Client: My starting design is a 90-residue minibinder against the L-amino acid N-acyltransferase YncA from Oscillospiraceae.

Target: MTLREAAVGDLDSLLHLYLHLHETALPPEGEGLRAAWRQLLDDPGCHLIAVEEEGCILASCTCYLLPNLTRGARPFALVENVVTHPAHRRRDCATACLRRAEEIARRAGCYKIMLMSGARDEGTLSFYREAGFDSGEKTAFIRRL

Starting design: MKEKDKKKLEKFVKELKKEGFKVEEAKVEERQVLKGGLKYPISLLTAVVTKEVKGKKGKEEKRVTLRYFADFKISIKEFIRRQIEFLESE

This is the structural model for those sequences.
Amino acid sequence: MTLREAAVGDLDSLLHLYLHLHETALPPEGEGLRAAWRQLLDDPGCHLIAVEEEGCILASCTCYLLPNLTRGARPFALVENVVTHPAHRRRDCATACLRRAEEIARRAGCYKIMLMSGARDEGTLSFYREAGFDSGEKTAFIRRL
Amino acid sequence: MKEKDKKKLEKFVKELKKEGFKVEEAKVEERQVLKGGLKYPISLLTAVVTKEVKGKKGKEEKRVTLRYFADFKISIKEFIRRQIEFLESE
Repeated sequence: MTLREAAVGDLDSLLHLYLHLHETALPPEGEGLRAAWRQLLDDPGCHLIAVEEEGCILASCTCYLLPNLTRGARPFALVENVVTHPAHRRRDCATACLRRAEEIARRAGCYKIMLMSGARDEGTLSFYREAGFDSGEKTAFIRRL
Repeated sequence: MKEKDKKKLEKFVKELKKEGFKVEEAKVEERQVLKGGLKYPISLLTAVVTKEVKGKKGKEEKRVTLRYFADFKISIKEFIRRQIEFLESE
């Protein structure tokens, strides 16, 4: 089991994993998808973290480092797309991804690492609390575009 | 290629043509997933296709690659319907 960042050859495995993020079918692969993939891989502020075993991606999260002018001009990290393949519902895989994201954020000088979850189930909420995330400090406001 | 994959690929192409896609290329590739420490093969059906769609920006011909993971519980017919919806929403 290897904890690493995604490489160009991981697209199919990652897209397959993302079907478990409320997706039942992914959109067609046109200019937009390929451009977004290359942009994510080439962005030094974007860390697409994966747990890999024998060429298969079992879990992933994406850690964005965001520049910031407040808090002593320290950046902050935003984590998205936390997912584990259902056949490997081991909390250690997703936990390993989050620990790596925190490690990256600390080394970059981030003053915080944050995520948002739409989950209402106690299992998911307990997972994030046990990983050290506090749900009571801020309020999220979302507007769909 | 396995006979079941060949039949799935033939169905994939047939259903695409029914829905007005021009199929330029279609193939099945093997991918691996791990389950209980063992590798299990899954089939990825891909097709390079062209279709005229009426999207939000009017009529245009779109050339895309479709990716159907055969292990996921969505039928080929429903997958294609969703692909058309995605193309029309652009």

How does it sit?

Consultant: Its three strands lie against the target helix carrying Asp12 and His16. The first strand also reaches target Cys56 and His88, while the third strand and second helix meet the target loop from Thr24 to Glu29. These structures and all the effects we discuss are computed, not measured. Each variant is built on and compared with the template, the best design so far.

Client: Does L44F reduce predicted binding?

Consultant: Yes, it is predicted to reduce it sharply. Binder Leu44, on the second strand, rests against target Asp12. With phenylalanine, no reliable bound arrangement emerges, perhaps because the ring is too bulky.

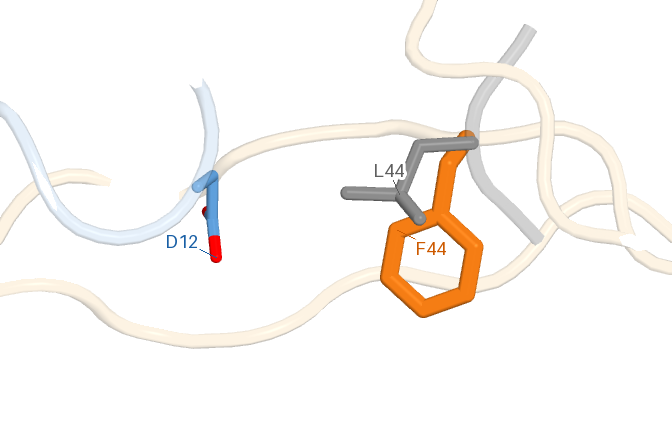
L44F beside target Asp12, with the old side chain gray, the new one orange and the target blue. Dashes in these pictures mark polar contacts in a single prediction; the discussion ignores those that don't recur across predictions.

Client: Is R31L bad news for binding?

Consultant: Yes, modelled binding suffers badly. Binder Arg31, on the first strand, forms a salt bridge with target Asp12. Leucine cannot pair with that charge, which may be why the binder's placement becomes uncertain.

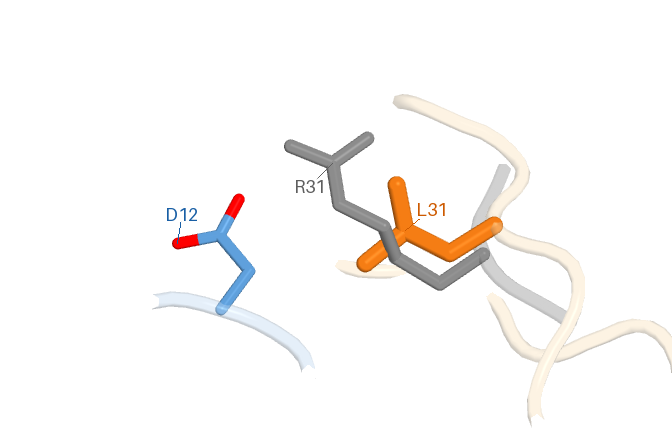
R31L laid onto the template's pose, with target Asp12.

Client: Would L44I be expected to mature affinity?

Consultant: No, predicted affinity erodes severely, and the docking is unreliable. Isoleucine matches leucine's size but branches nearer the backbone, so the fit against target Asp12 probably depends on shape.

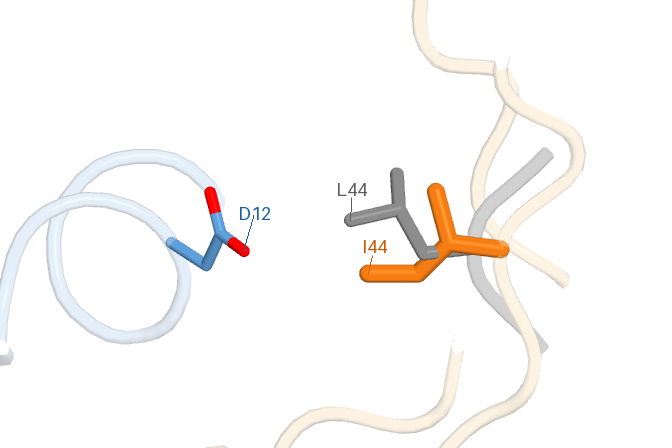
L44I overlaid on the template's pose near target Asp12.

Client: How would you classify R67M: enhancing, reducing or neutral?

Consultant: Strongly affinity-reducing, by prediction. Binder Arg67, on the third strand, makes salt bridges to target Asp12 and Glu29 and touches Leu15, though it lies near the positive target Arg34. Methionine yields no dependable complex, suggesting that the bridges outweigh that repulsion.

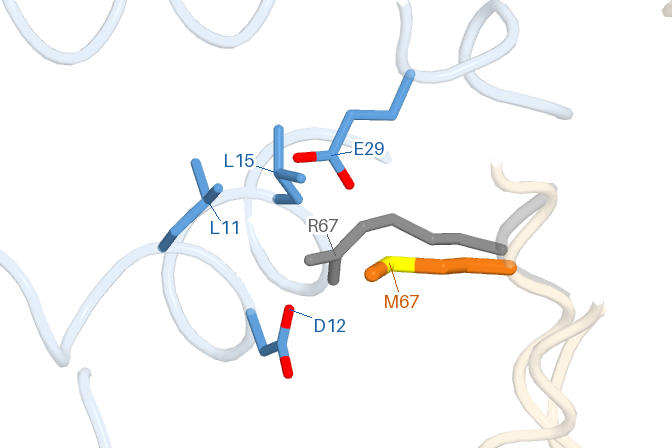
R67M laid onto the template's pose, with target Leu11, Asp12, Leu15 and Glu29.

Client: Does R82K reduce binding?

Consultant: No, it increases predicted binding and joins the template. On the binder's second helix, Arg82 hydrogen-bonds to target Thr24, whereas lysine only grazes Ala25. Binder Phe69 shifts from target Leu15 to Leu26, which binder Phe86 releases. These contacts don't clearly explain the gain.

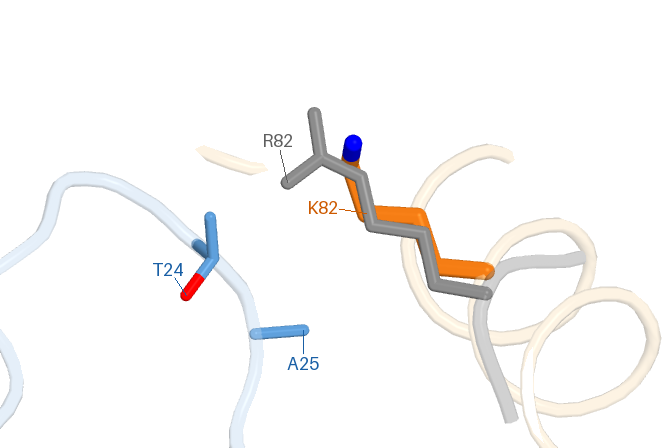
R82K beside target Thr24 and Ala25.

Client: Frankly, is E29K bad news?

Consultant: No, good news: computed binding rises, and the mutation is kept. Binder Glu29, on the first strand, puts a negative charge near target Asp12, and lysine turns that likely repulsion into a salt bridge. Binder Arg31 trades its own bridge for a hydrogen bond to target Ser13, and binder Val33 meets target His85.

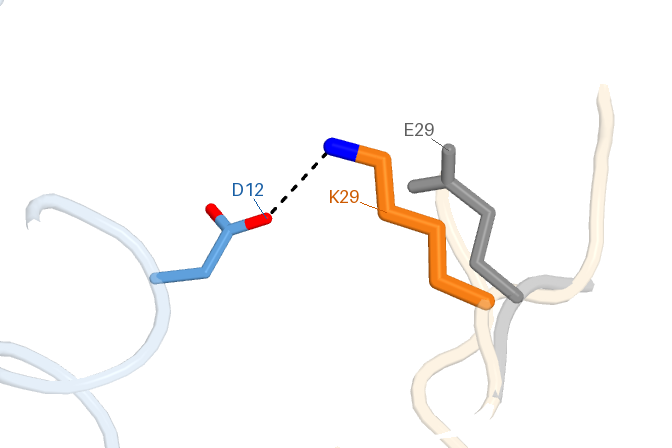
Binder mutation E29K beside target Asp12.

Client: Would D71L count as affinity-maturing?

Consultant: No, predicted affinity falls steeply. Asp71, in a binder loop, lies against target His16 and hydrogen-bonds to it. Leucine's side chain cannot make that bond, a plausible reason why no trustworthy placement appears.

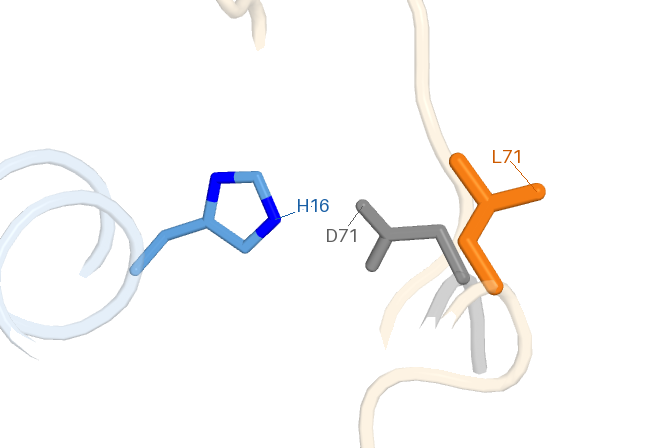
D71L overlaid on the template's pose near target His16.

Client: Which class does R67F fall into?

Consultant: Strongly affinity-reducing in the predictions, with the binding geometry left uncertain. Like methionine, phenylalanine offers no charge to target Asp12 and Glu29, and hydrophobic bulk seems a poor substitute.

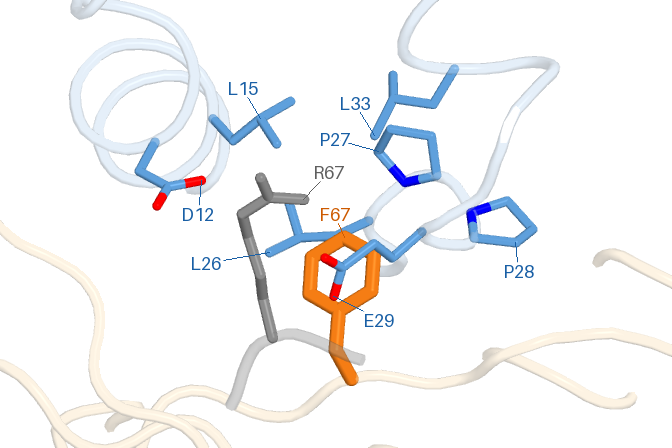
R67F among target residues including Asp12, Leu15 and Glu29.

Client: Does L44V weaken binding?

Consultant: Yes, predicted binding drops. The shorter valine loses leucine's contact with target Asp12 and finds no lasting replacement. The salt bridge from binder Lys29 and the hydrogen bond from binder Asp71 also go. All three substitutions point to a need for leucine's particular reach and shape.

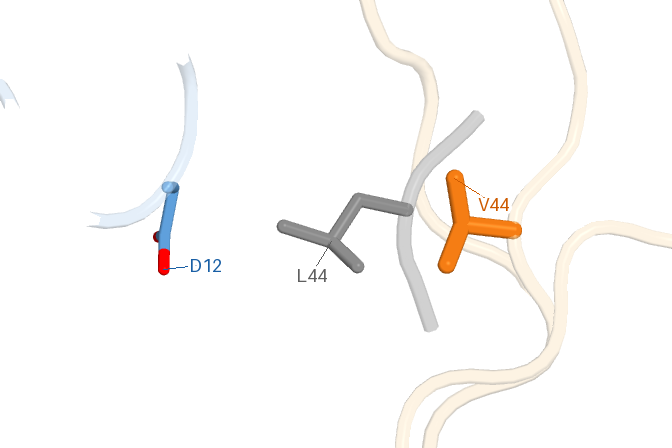
L44V beside target Asp12.

Client: Is F86Y bad news for the interface?

Consultant: No, it's neutral news: modelled binding is about the same, and the template stays. On the binder's second helix, either ring lies against target Pro27 and Pro28, so the hydroxyl seems to add little. Binder Lys35 loses touch with target Ala87.

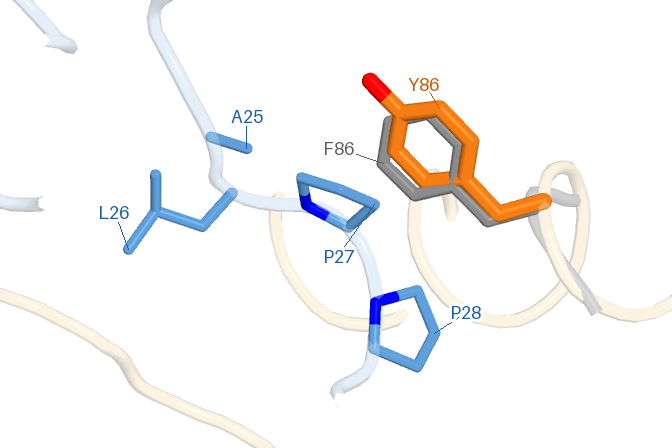
F86Y with target Ala25, Leu26, Pro27 and Pro28.

Client: Would R31L be affinity-maturing on the current template?

Consultant: Yes, it matures predicted affinity and is carried forward. Arginine's hydrogen bond to target Ser13 gives way to leucine packing against target Asp12 and His16. The same mutation fares far worse in the starting design, where Arg31 bridges to Asp12. Binder Lys29 now supplies that bridge, which probably frees position 31 for packing.

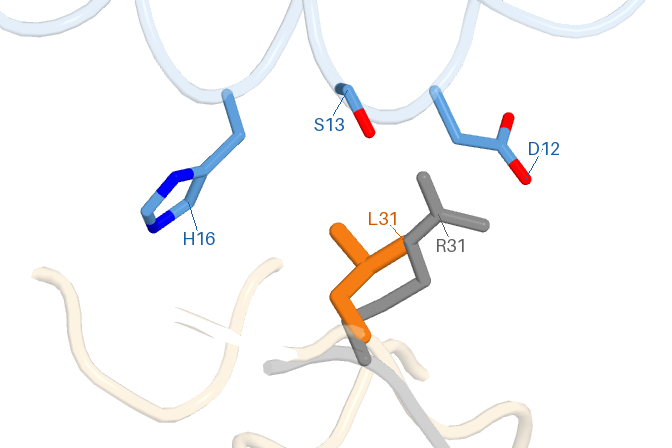
R31L with target Asp12, Ser13 and His16.

Client: Classify D71R for me.

Consultant: Affinity-reducing, as computed. Arginine gives up aspartate's hydrogen bond to target His16 and holds no steady contact, while binder Leu31 also leaves that histidine. Together with D71L, this suggests that a short hydrogen-bond acceptor suits the spot.

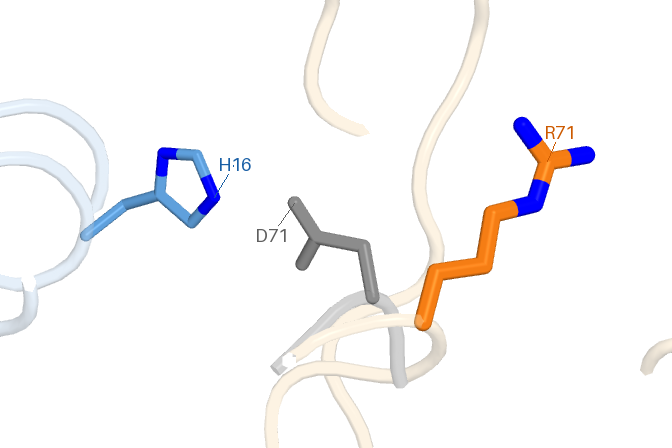
D71R beside target His16.

Client: Does L34R reduce binding?

Consultant: Yes, the predicted loss is large. Binder Leu34, on the first strand, nestles among target Glu53, Glu54, Cys56, Leu58 and His88. Arginine keeps the backbone hydrogen bond to His88 and adds a salt bridge to Glu54, but loses Glu53. Binder Val33, Lys39 and Val64 each shed a contact too. The new charge pair apparently cannot repay the disturbed packing.

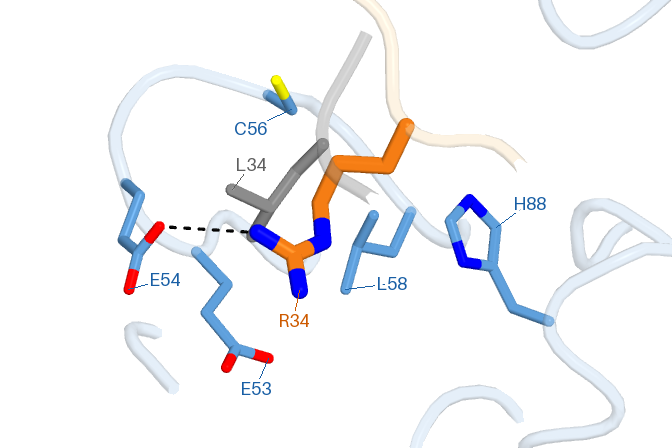
L34R among target Glu53, Glu54, Cys56, Leu58 and His88.

Client: Real talk, is Q83W bad news?

Consultant: Yes, predicted binding suffers greatly. Gln83, on the binder's second helix, hydrogen-bonds to the backbone of target Leu26. Tryptophan leans on target Glu29 instead, and the backbone hydrogen bond between that residue and binder Thr65 disappears. The large ring may pry the target loop from the binder's third strand.

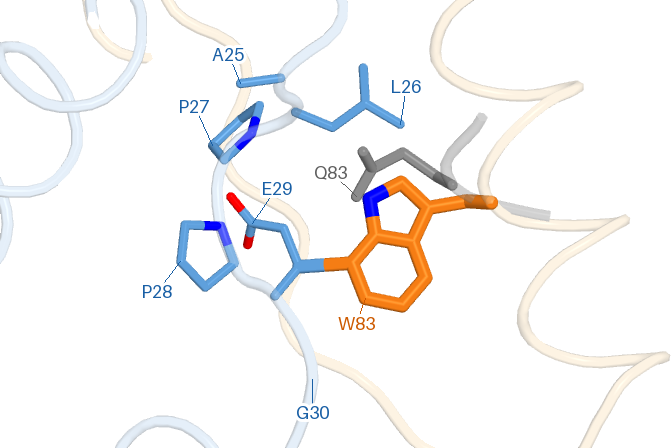
Q83W along the target loop from Ala25 to Gly30.

Client: Would F86R be considered an affinity-maturing mutation?

Consultant: No, it heavily erodes modelled affinity. In this template, binder Phe86 covers target Ala25 through Pro28. Arginine touches Leu26 and hydrogen-bonds to the Pro27 backbone but covers less, and binder Thr65 again loses its backbone bond. Since tyrosine is tolerated, this nonpolar stretch seems to prefer an aromatic ring.

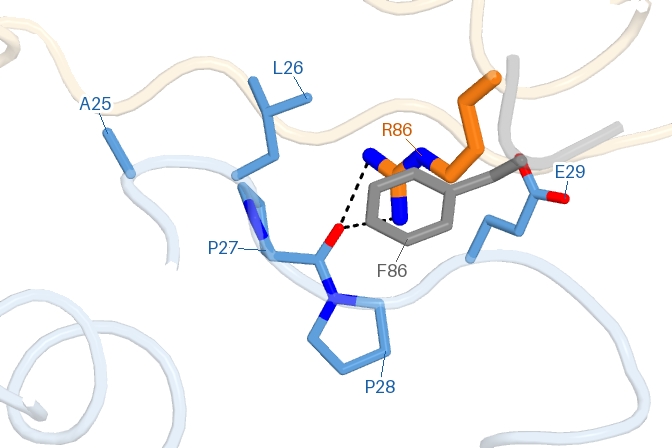
F86R along the target loop from Ala25 to Glu29.

Client: Is I74R enhancing, reducing or neutral?

Consultant: Neutral by prediction, so the template is unchanged. Ile74, in a binder loop, only brushes target Thr24 and Ala25, and arginine makes no consistent contact. There is probably little to lose at this edge.

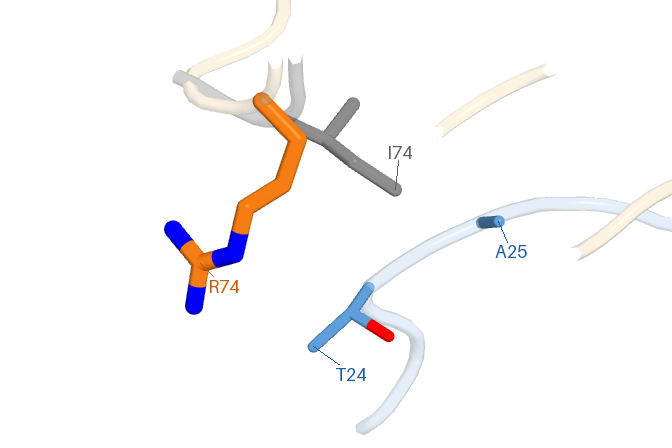
I74R near target Thr24 and Ala25.

Client: Does L34S lower binding?

Consultant: Yes, it lowers predicted binding. Serine keeps the backbone bond to target His88 and adds another hydrogen bond there, but of leucine's broad packing only the contact with target Cys56 remains. As with arginine, a polar gain seems not to replace a snug hydrophobic fit.

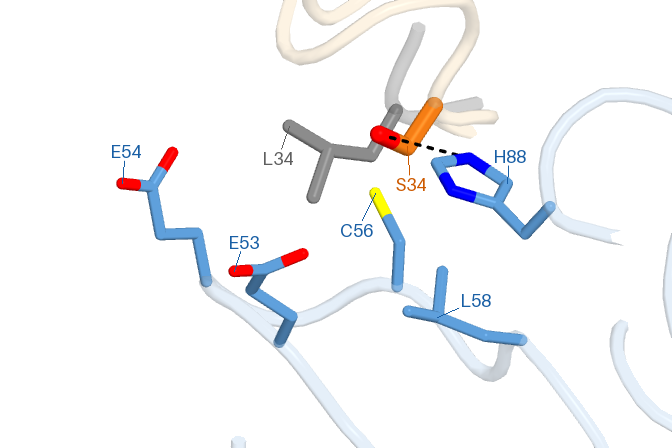
L34S among target Glu53, Glu54, Cys56, Leu58 and His88.

Client: Which design is best overall?

Consultant: The one carrying E29K, R31L and R82K. Its predicted binding is far better than the starting design's, and its interface is modelled with confidence.

Final design: MKEKDKKKLEKFVKELKKEGFKVEEAKVKELQVLKGGLKYPISLLTAVVTKEVKGKKGKEEKRVTLRYFADFKISIKEFIRKQIEFLESE

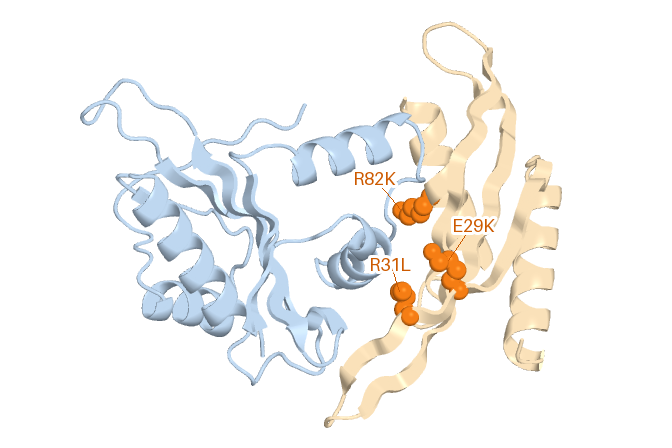
The final complex, with the target pale blue, the binder pale orange and the side chains changed by E29K, R31L and R82K as orange spheres.

Client: What does this target want from a binder?

Consultant: The predictions favor positive charge around target Asp12, from binder Lys29 and Arg67, with Arg67 also reaching target Glu29. Along that target helix they favor binder Leu44, a short hydrogen-bonding Asp71 facing target His16, and binder Leu31, apparently once Lys29 provides the salt bridge.

Near target Cys56 and His88, they prefer leucine at binder position 34. Along the target's proline-bearing loop, they favor an aromatic ring at binder position 86, glutamine at 83 and an intact backbone bond from Thr65. Lysine is preferred to arginine at 82 for unclear reasons, while 74 looks tolerant.

They argue against an acid facing target Asp12, a hydrophobic replacement for binder Arg67, reshaping Leu44, a bulky ring at 83, and trading broad packing at 34 or 86 for one polar contact.